The binder covers a surface on the C-terminal part of an antitoxin from Enterobacterales, where exposed hydrophobic side chains lie between an acidic loop, a proline-containing loop and the tail of the chain. The binder itself is a three-helix miniprotein of 71 residues.

Target sequence: MSSKITGLSSSQMKQPATPLWESAGLPAGSGVSLLNAIQKGFPVDSINRLNTELGWPKMVLLEIMGINERNYARRKAGNGLLKSDESERVARLVRTIDAATDLFEGDRVSALDWITRPAPALAGSRPLELLSSEAGAVEVNRLIGRLQHGVFS

Starting binder sequence: FVTKEEYRGKLDEARRLIEALAGASGEEAEELKRELRKIIRWLYANYPPEYATPEELEEVRRRFKEVVASQ

Predicted structure:
Amino acid sequence: MSSKITGLSSSQMKQPATPLWESAGLPAGSGVSLLNAIQKGFPVDSINRLNTELGWPKMVLLEIMGINERNYARRKAGNGLLKSDESERVARLVRTIDAATDLFEGDRVSALDWITRPAPALAGSRPLELLSSEAGAVEVNRLIGRLQHGVFS
Amino acid sequence: FVTKEEYRGKLDEARRLIEALAGASGEEAEELKRELRKIIRWLYANYPPEYATPEELEEVRRRFKEVVASQ
Repeated sequence: MSSKITGLSSSQMKQPATPLWESAGLPAGSGVSLLNAIQKGFPVDSINRLNTELGWPKMVLLEIMGINERNYARRKAGNGLLKSDESERVARLVRTIDAATDLFEGDRVSALDWITRPAPALAGSRPLELLSSEAGAVEVNRLIGRLQHGVFS
Repeated sequence: FVTKEEYRGKLDEARRLIEALAGASGEEAEELKRELRKIIRWLYANYPPEYATPEELEEVRRRFKEVVASQ
């Protein structure tokens, strides 16, 4: 994971006009509406869209989402939807990337660079590594909030 | 981790951009504010004590806020 993460950054896109959530094709909504969408399952095609938007290999995305190739193929051959736990991991990743993009004033390149490199505030862990668990995602999002609001409060 | 040279370079860039903001207006000022918010957040996100004192970061943050308030 960590060596594959080290090579994962995109420098092509400096001014994304559209949130990653939208461009990945994820359902609109918040609160209960979002929870229902996660339970129903996000479109499996969101993995292809993330591959395009982030420039990350599909294998890396599947590993982050906790989906092996066999299950991915089964989702595609079936109803075209991820399972709820897989969809939650997609939501977690995409929401955090969008939050980090907002932190850096819409600069996705800076956001991806920060997410993929070791952070002193996370005891040397990469933010992306912490997104593999709910507790880690809470820690990353708390840090983003402190940096976004606390620095200029 | 970022390097000390990279960190100190960003700190100096923030200082230069704050001076530029003090003399700017209109769209130029808005673009400088956005760039400064990005750099200052970067400085706090990557801060270790060995690269800069807390007083240096606070001075940059305070100077930015003062210049913005004066506009």

Nothing here has been measured: the structures and all effects on binding are computed predictions.

Residues numbered above 100 belong to the target, and lower numbers belong to the binder unless stated otherwise. Helix 2 supplies most of the starting interface. Its R34, R37, K38 and R41 face the acidic E105 and D107, while I40, W42, Y44 and A45 meet the hydrophobic F104, W114, L147, V151 and F152. From helix 3, R61 and F64 cover the target's tail, and the binder's N-terminal end lies along the loop from R117 to G124. Each design is made from the running best, initially this starting sequence, and compared with it.

## Design 1: E6Q/R37W/R41W

E6Q/R37W/R41W is expected to reduce affinity sharply. All three original residues form salt bridges, E6 with R117 and both arginines with E105, and R41 also hydrogen bonds to the backbone of L103 and Q148. The variant cannot be placed reliably, so its contacts are unknown. Lost charge pairing and the bulk of two indoles are both plausible causes.

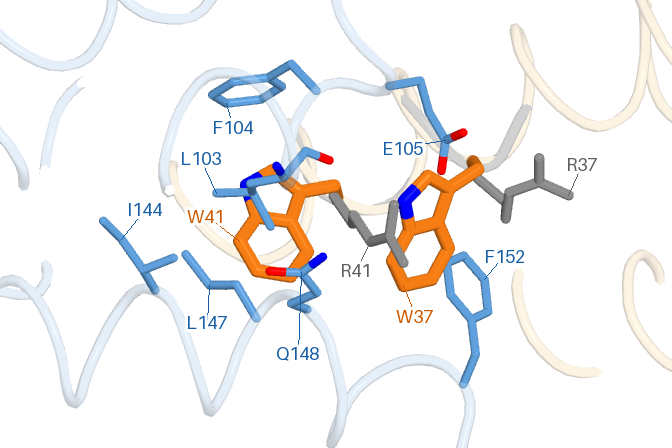
R41W and R37W, overlaid on the earlier pose, with old side chains in gray, new ones in orange and target residues including L103, E105, Q148 and F152 in blue. Each close-up shows one of several predicted models, with close polar atoms joined by dashes; the discussion ignores those that don't recur across predictions.

## Design 2: V2F/R61E

With V2F/R61E, predicted affinity falls. Phenylalanine at position 2 touches R117 just as valine does. In helix 3, E61 still rests against V151, but a carboxylate cannot donate the hydrogen bonds that arginine makes to the backbone of G150 and V151. K65 picks up contacts with the tail, apparently too little to compensate, and K38 loses F104.

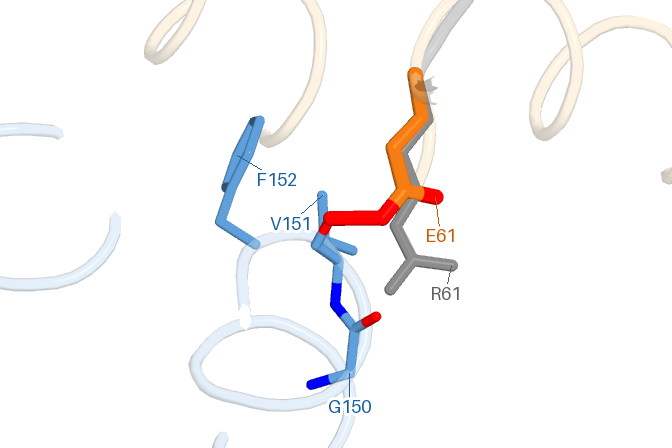
R61E beside target G150, V151 and F152, with the old binder overlaid on the new pose.

## Design 3: R41K/K65E

The pair R41K/K65E is expected to enhance affinity and becomes the running best. K41 preserves the E105 salt bridge and the hydrogen bond to the L103 backbone, and it bonds to the Q148 side chain instead of that residue's backbone. Where K65 only grazes the tail, E65 lies against F152 and hydrogen bonds to the backbone of S153. Nearby, R61 gains contact with F152 but loses its bond to V151. A better fit around the tail may explain the gain, though neither replacement is tested alone.

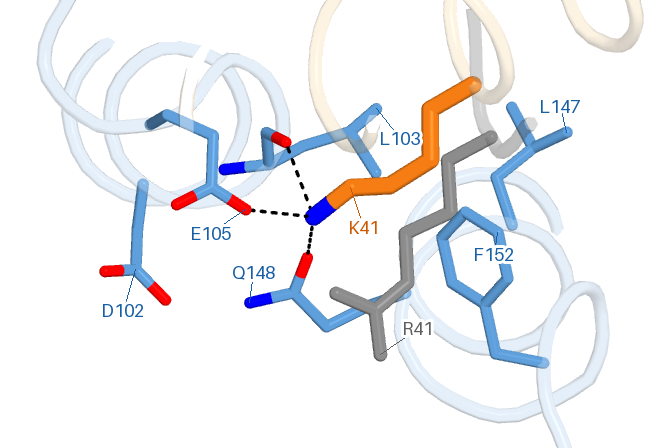
R41K among target D102, L103, E105, L147, Q148 and F152.

## Design 4: F1M/T3S/T53S

F1M/T3S/T53S raises predicted affinity, and all three replacements are carried forward. At the binder's N-terminus, methionine keeps phenylalanine's contacts with P118 and P120 but gives up G124. Positions 3 and 53 sit in loops and have no persistent contact with the target as either threonine or serine. The contacts do not explain this improvement.

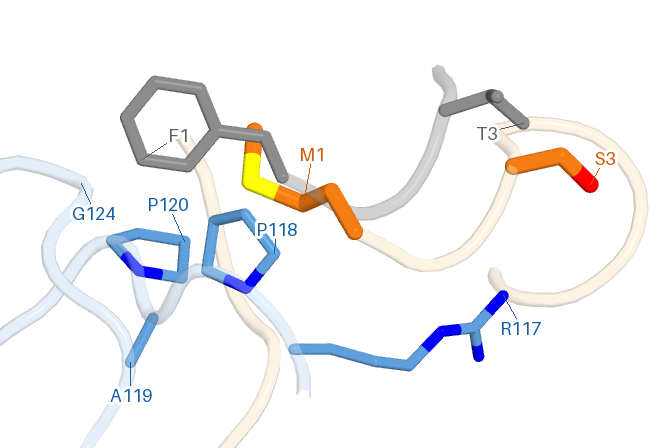
F1M and T3S near target R117, P118, A119, P120 and G124.

## Design 5: M1D

M1D on its own is expected to reduce affinity greatly. Aspartate still touches P118 and even forms a salt bridge with R126, but it loses P120. Proline rings offer a largely nonpolar surface, which probably suits methionine or phenylalanine better than a short, strongly hydrated carboxylate. A new ion pair need not repay the loss of that packing.

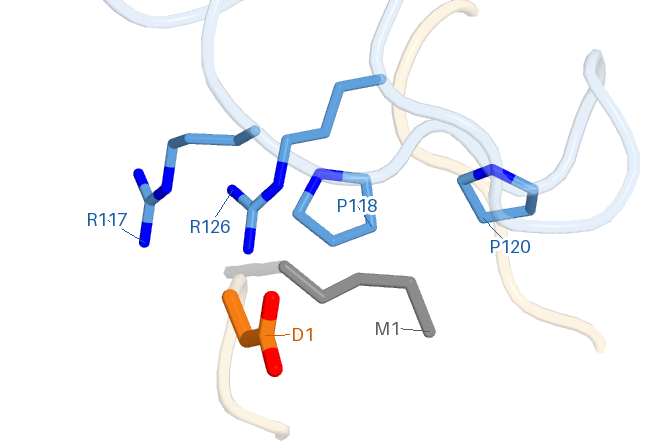
M1D with target R117, P118, P120 and R126.

## Design 6: K41Y

K41Y leaves predicted affinity about the same, so lysine stays. Tyrosine gives up the E105 salt bridge and lysine's hydrogen bonds, but spreads its ring across L103, F104, L147, Q148, V151 and F152 and bonds to the Q148 backbone. A45 loses contact with L147. Broader packing seems to balance the lost polar interactions, so a positive charge does not appear essential here.

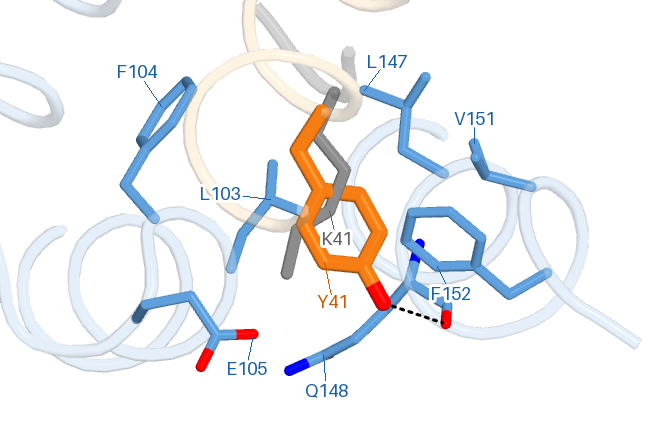
K41Y surrounded by target L103, F104, E105, L147, Q148, V151 and F152.

## Design 7: E31D/Y47N/R61A

For E31D/Y47N/R61A, the prediction is a large drop in affinity. Alanine cannot reach V151 and F152 as R61 does, and E65 loses its bond to the S153 backbone. Shortening E31 in helix 2 removes a contact with the target's M13, and K38 lets go of E105. Loop position 47 only brushes P120 before and after. Uncovering the tail is a likely contributor, although the three effects cannot be separated.

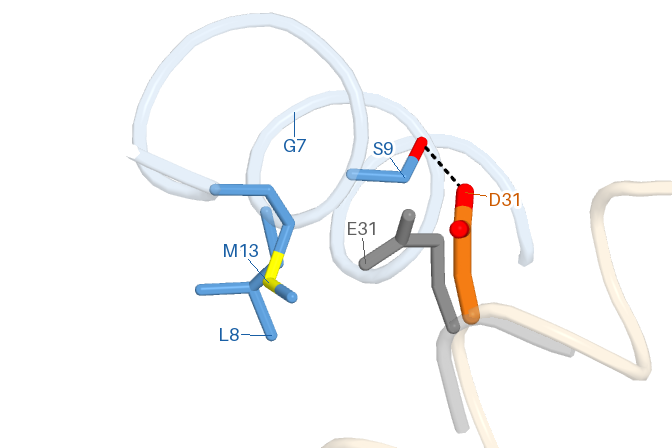
E31D near the target's G7, L8, S9 and M13.

## Design 8: K10H/I39E/I40R

K10H/I39E/I40R is expected to reduce affinity substantially. Of the original residues, only I40 steadily touches the target, at F152, and arginine does not keep that contact. The binder shifts, R37 leaves F152, and R61 leaves both V151 and F152. A new bond from R34 to the E105 backbone seems small compensation. Putting charges in place of two isoleucines may also disturb the binder's own packing around helix 2.

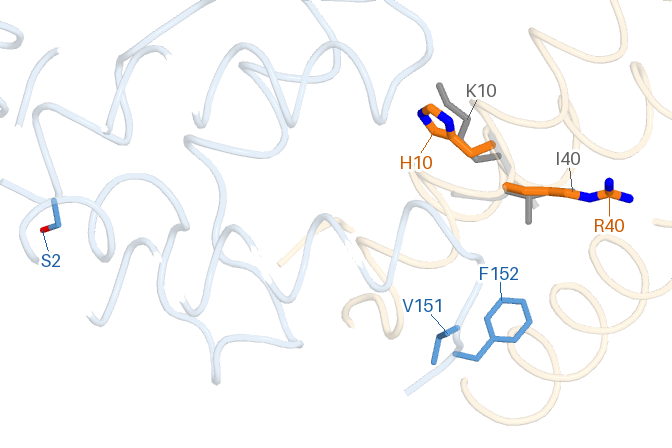
I40R and K10H with the target's S2, V151 and F152.

## Design 9: E13D/R37L

Much weaker binding is predicted for E13D/R37L. The binder's E13, in helix 1, has no lasting contact with the target, whereas R37 both pairs with E105 and lies against F152. No dependable pose emerges for the variant. Leucine cannot form the salt bridge, which makes it the natural suspect, but aspartate is a poor helix former and could contribute too.

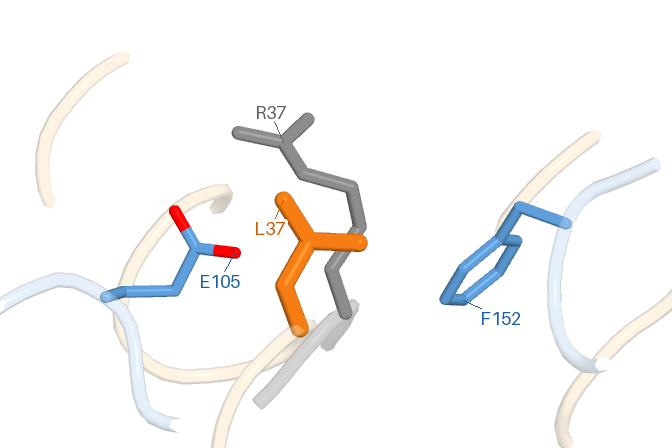
R37L beside target E105 and F152.

## Design 10: K41L/P48L/E65Y

Together, K41L/P48L/E65Y are expected to reduce affinity by a wide margin. L41 touches L103, F104 and F152 but makes none of lysine's polar bonds. Y65 trades glutamate's contacts with F152 and S153 for a bond to the V151 backbone, while L48 engages P120 more fully than proline does. The pose moves, taking R34 and K38 off E105 and K38 off F104. Unlike tyrosine, leucine at position 41 has no polar tip to anchor it, which may be part of the problem.

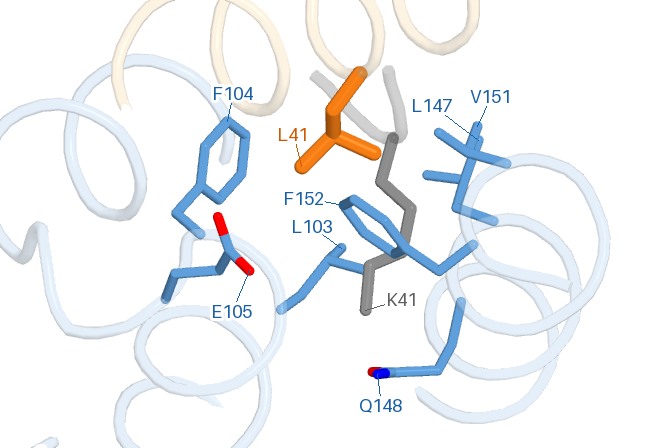
K41L among target L103, F104, E105, L147, Q148, V151 and F152.

## Design 11: K38M

The single replacement K38M lowers predicted affinity. Methionine resembles lysine in length and keeps the contacts from helix 2 to F104, E105 and D107, but the salt bridge to D107 disappears. R34 gains a bond to the E105 backbone without making up the difference. Because the packing survives, the comparison suggests that the charge itself is useful.

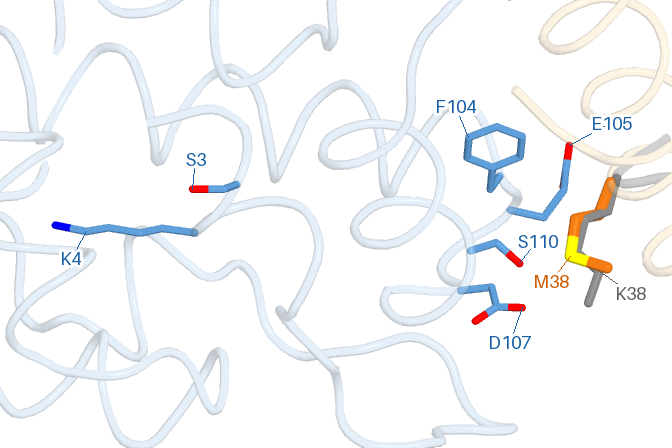
K38M with the target's F104, E105, D107 and S110, as well as its S3 and K4.

## Design 12: P48M

P48M is expected to enhance affinity, and it joins the running best. In the loop after helix 2, proline scarcely reaches P120, while the longer methionine settles against its ring. Added nonpolar contact is the simplest explanation, though a more flexible loop could help. Leucine makes the same contact in design 10, where the accompanying replacements may mask any benefit.

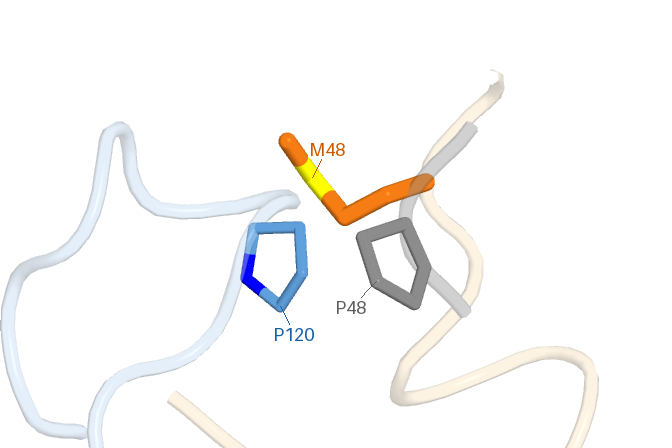
P48M next to target P120.

## Design 13: R61L

R61L brings a steep fall in predicted affinity. In the running best, arginine stretches from helix 3 across V151 and F152; with leucine, the binder has no trustworthy placement. Hydrophobic partners might seem to invite leucine, but this site probably needs arginine's reach or its flat, charged end. The result also makes R61A a more plausible cause of the loss in design 7.

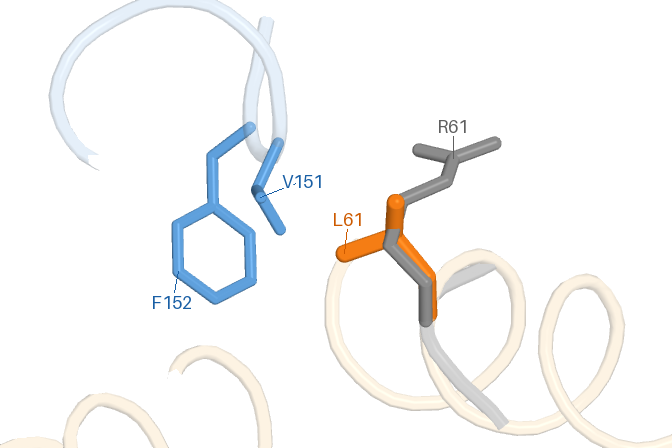
R61L, overlaid on the earlier pose, with target V151 and F152.

## Design 14: R34L

R34L is expected to reduce affinity. Both side chains lie against E105 from helix 2, and arginine has no defined salt bridge to lose, so the contacts alone do not account for the difference. A positive charge near the acidic loop may help through longer-range attraction, which leucine cannot provide.

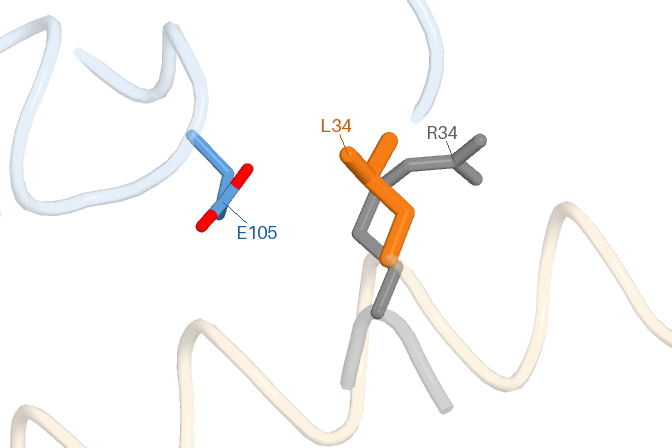
R34L alongside target E105.

## Design 15: R34P/N46T/F64D

Predicted affinity is far lower with R34P/N46T/F64D. Beforehand, R34 touches E105, N46 skims W114 and P120, and F64 meets F152. Afterward, the pose is too uncertain to read. Proline can disrupt helix 2, and aspartate puts a charge where two aromatic rings had met. Either could be damaging, and a contribution from threonine cannot be excluded.

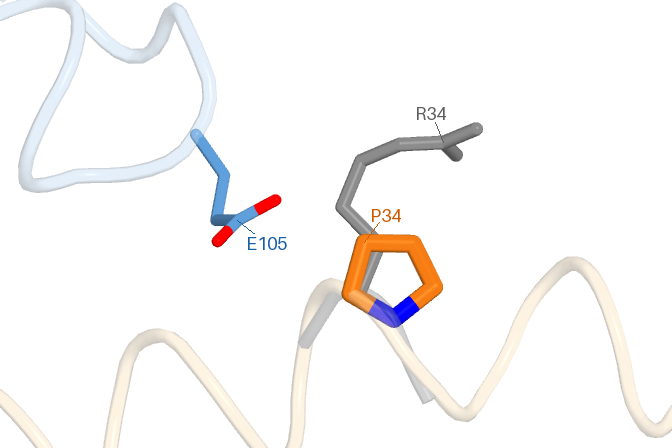
R34P, overlaid on the earlier pose, near target E105.

## Design 16: V2F/R37W

V2F/R37W is expected to reduce affinity severely. V2 makes only glancing contact with R117, whereas R37 spans E105 and F152. The variant has no reliable pose, as in both earlier designs that replace R37. Since V2F is compatible with a defined pose in design 2, suspicion falls on losing the arginine, although R37 is never replaced alone.

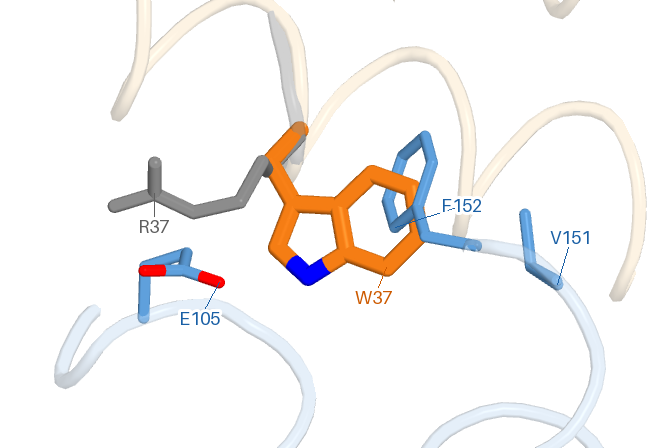
R37W, overlaid on the earlier pose, with target E105, V151 and F152.

## Design 17: M1F

With M1F, predicted affinity is essentially unchanged, and methionine is retained. The restored phenylalanine covers P118 and P120 as methionine does and adds G124, to no evident advantage. Either nonpolar side chain seems adequate, which cautions against crediting F1M for the gain in design 4.

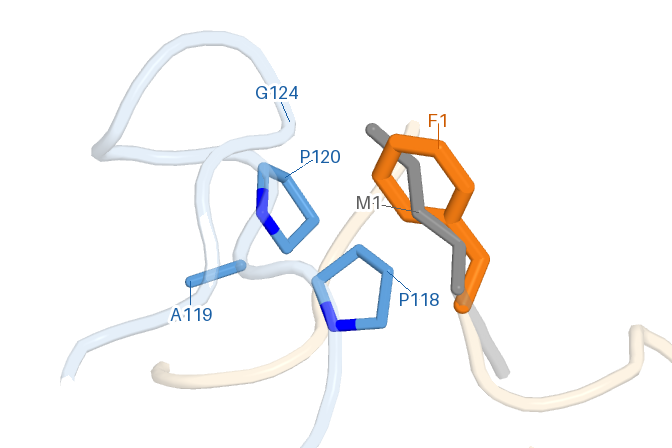
M1F beside target P118, A119, P120 and G124.

## Design 18: N46S

N46S is expected to reduce affinity. At the end of helix 2, asparagine lightly touches W114 and P120, and the smaller serine keeps only the faint contact with P120. Such marginal contacts offer little explanation. Asparagine may help shape the end of the helix and the following loop, but that is conjecture.

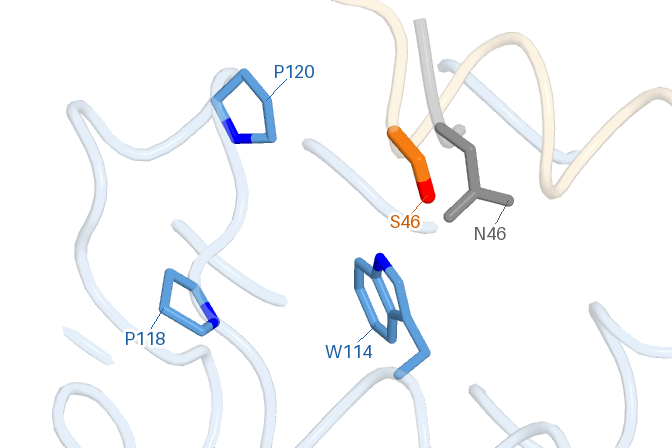
N46S near target W114, P118 and P120.

## The overall best

Design 12 ranks highest and is predicted to bind far more strongly than the start. It carries F1M/T3S/R41K/P48M/T53S/K65E, and its interface is modelled with confidence.

Final binder sequence: MVSKEEYRGKLDEARRLIEALAGASGEEAEELKRELRKIIKWLYANYMPEYASPEELEEVRRRFEEVVASQ

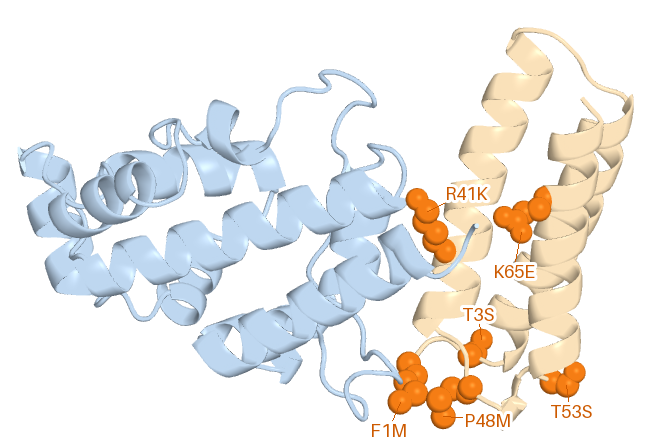
The whole final complex, with the target in pale blue, the binder in pale orange and side chains that differ from the start as orange spheres.

## What this target wants

Opposite the acidic E105 and D107, the predictions favor long, positively charged side chains on helix 2: arginine at 34 and 37 and lysine at 38. Single replacements support this at 34 and 38, while the case for 37 rests on combinations. Position 41 accepts lysine or tyrosine, both of which combine packing with a hydrogen bond to the target's backbone.

Around V151 and F152, the favored arrangement keeps arginine at 61, where even leucine is very costly, together with the nonpolar I40 and F64 and glutamate at 65. Those last three are only tested alongside other changes. W42, Y44 and A45 cover further hydrophobic surface but are never varied. By P118 and P120, the predictions prefer methionine or phenylalanine at 1, methionine at 48, and asparagine over serine at 46.

They argue against replacing the basic residues at 34, 37, 38 and 61 with hydrophobic ones, placing aspartate against the prolines, and introducing charges at 40 or 64. The best modelled binders keep the target's hydrophobic residues covered while holding positive charge beside its acidic loop.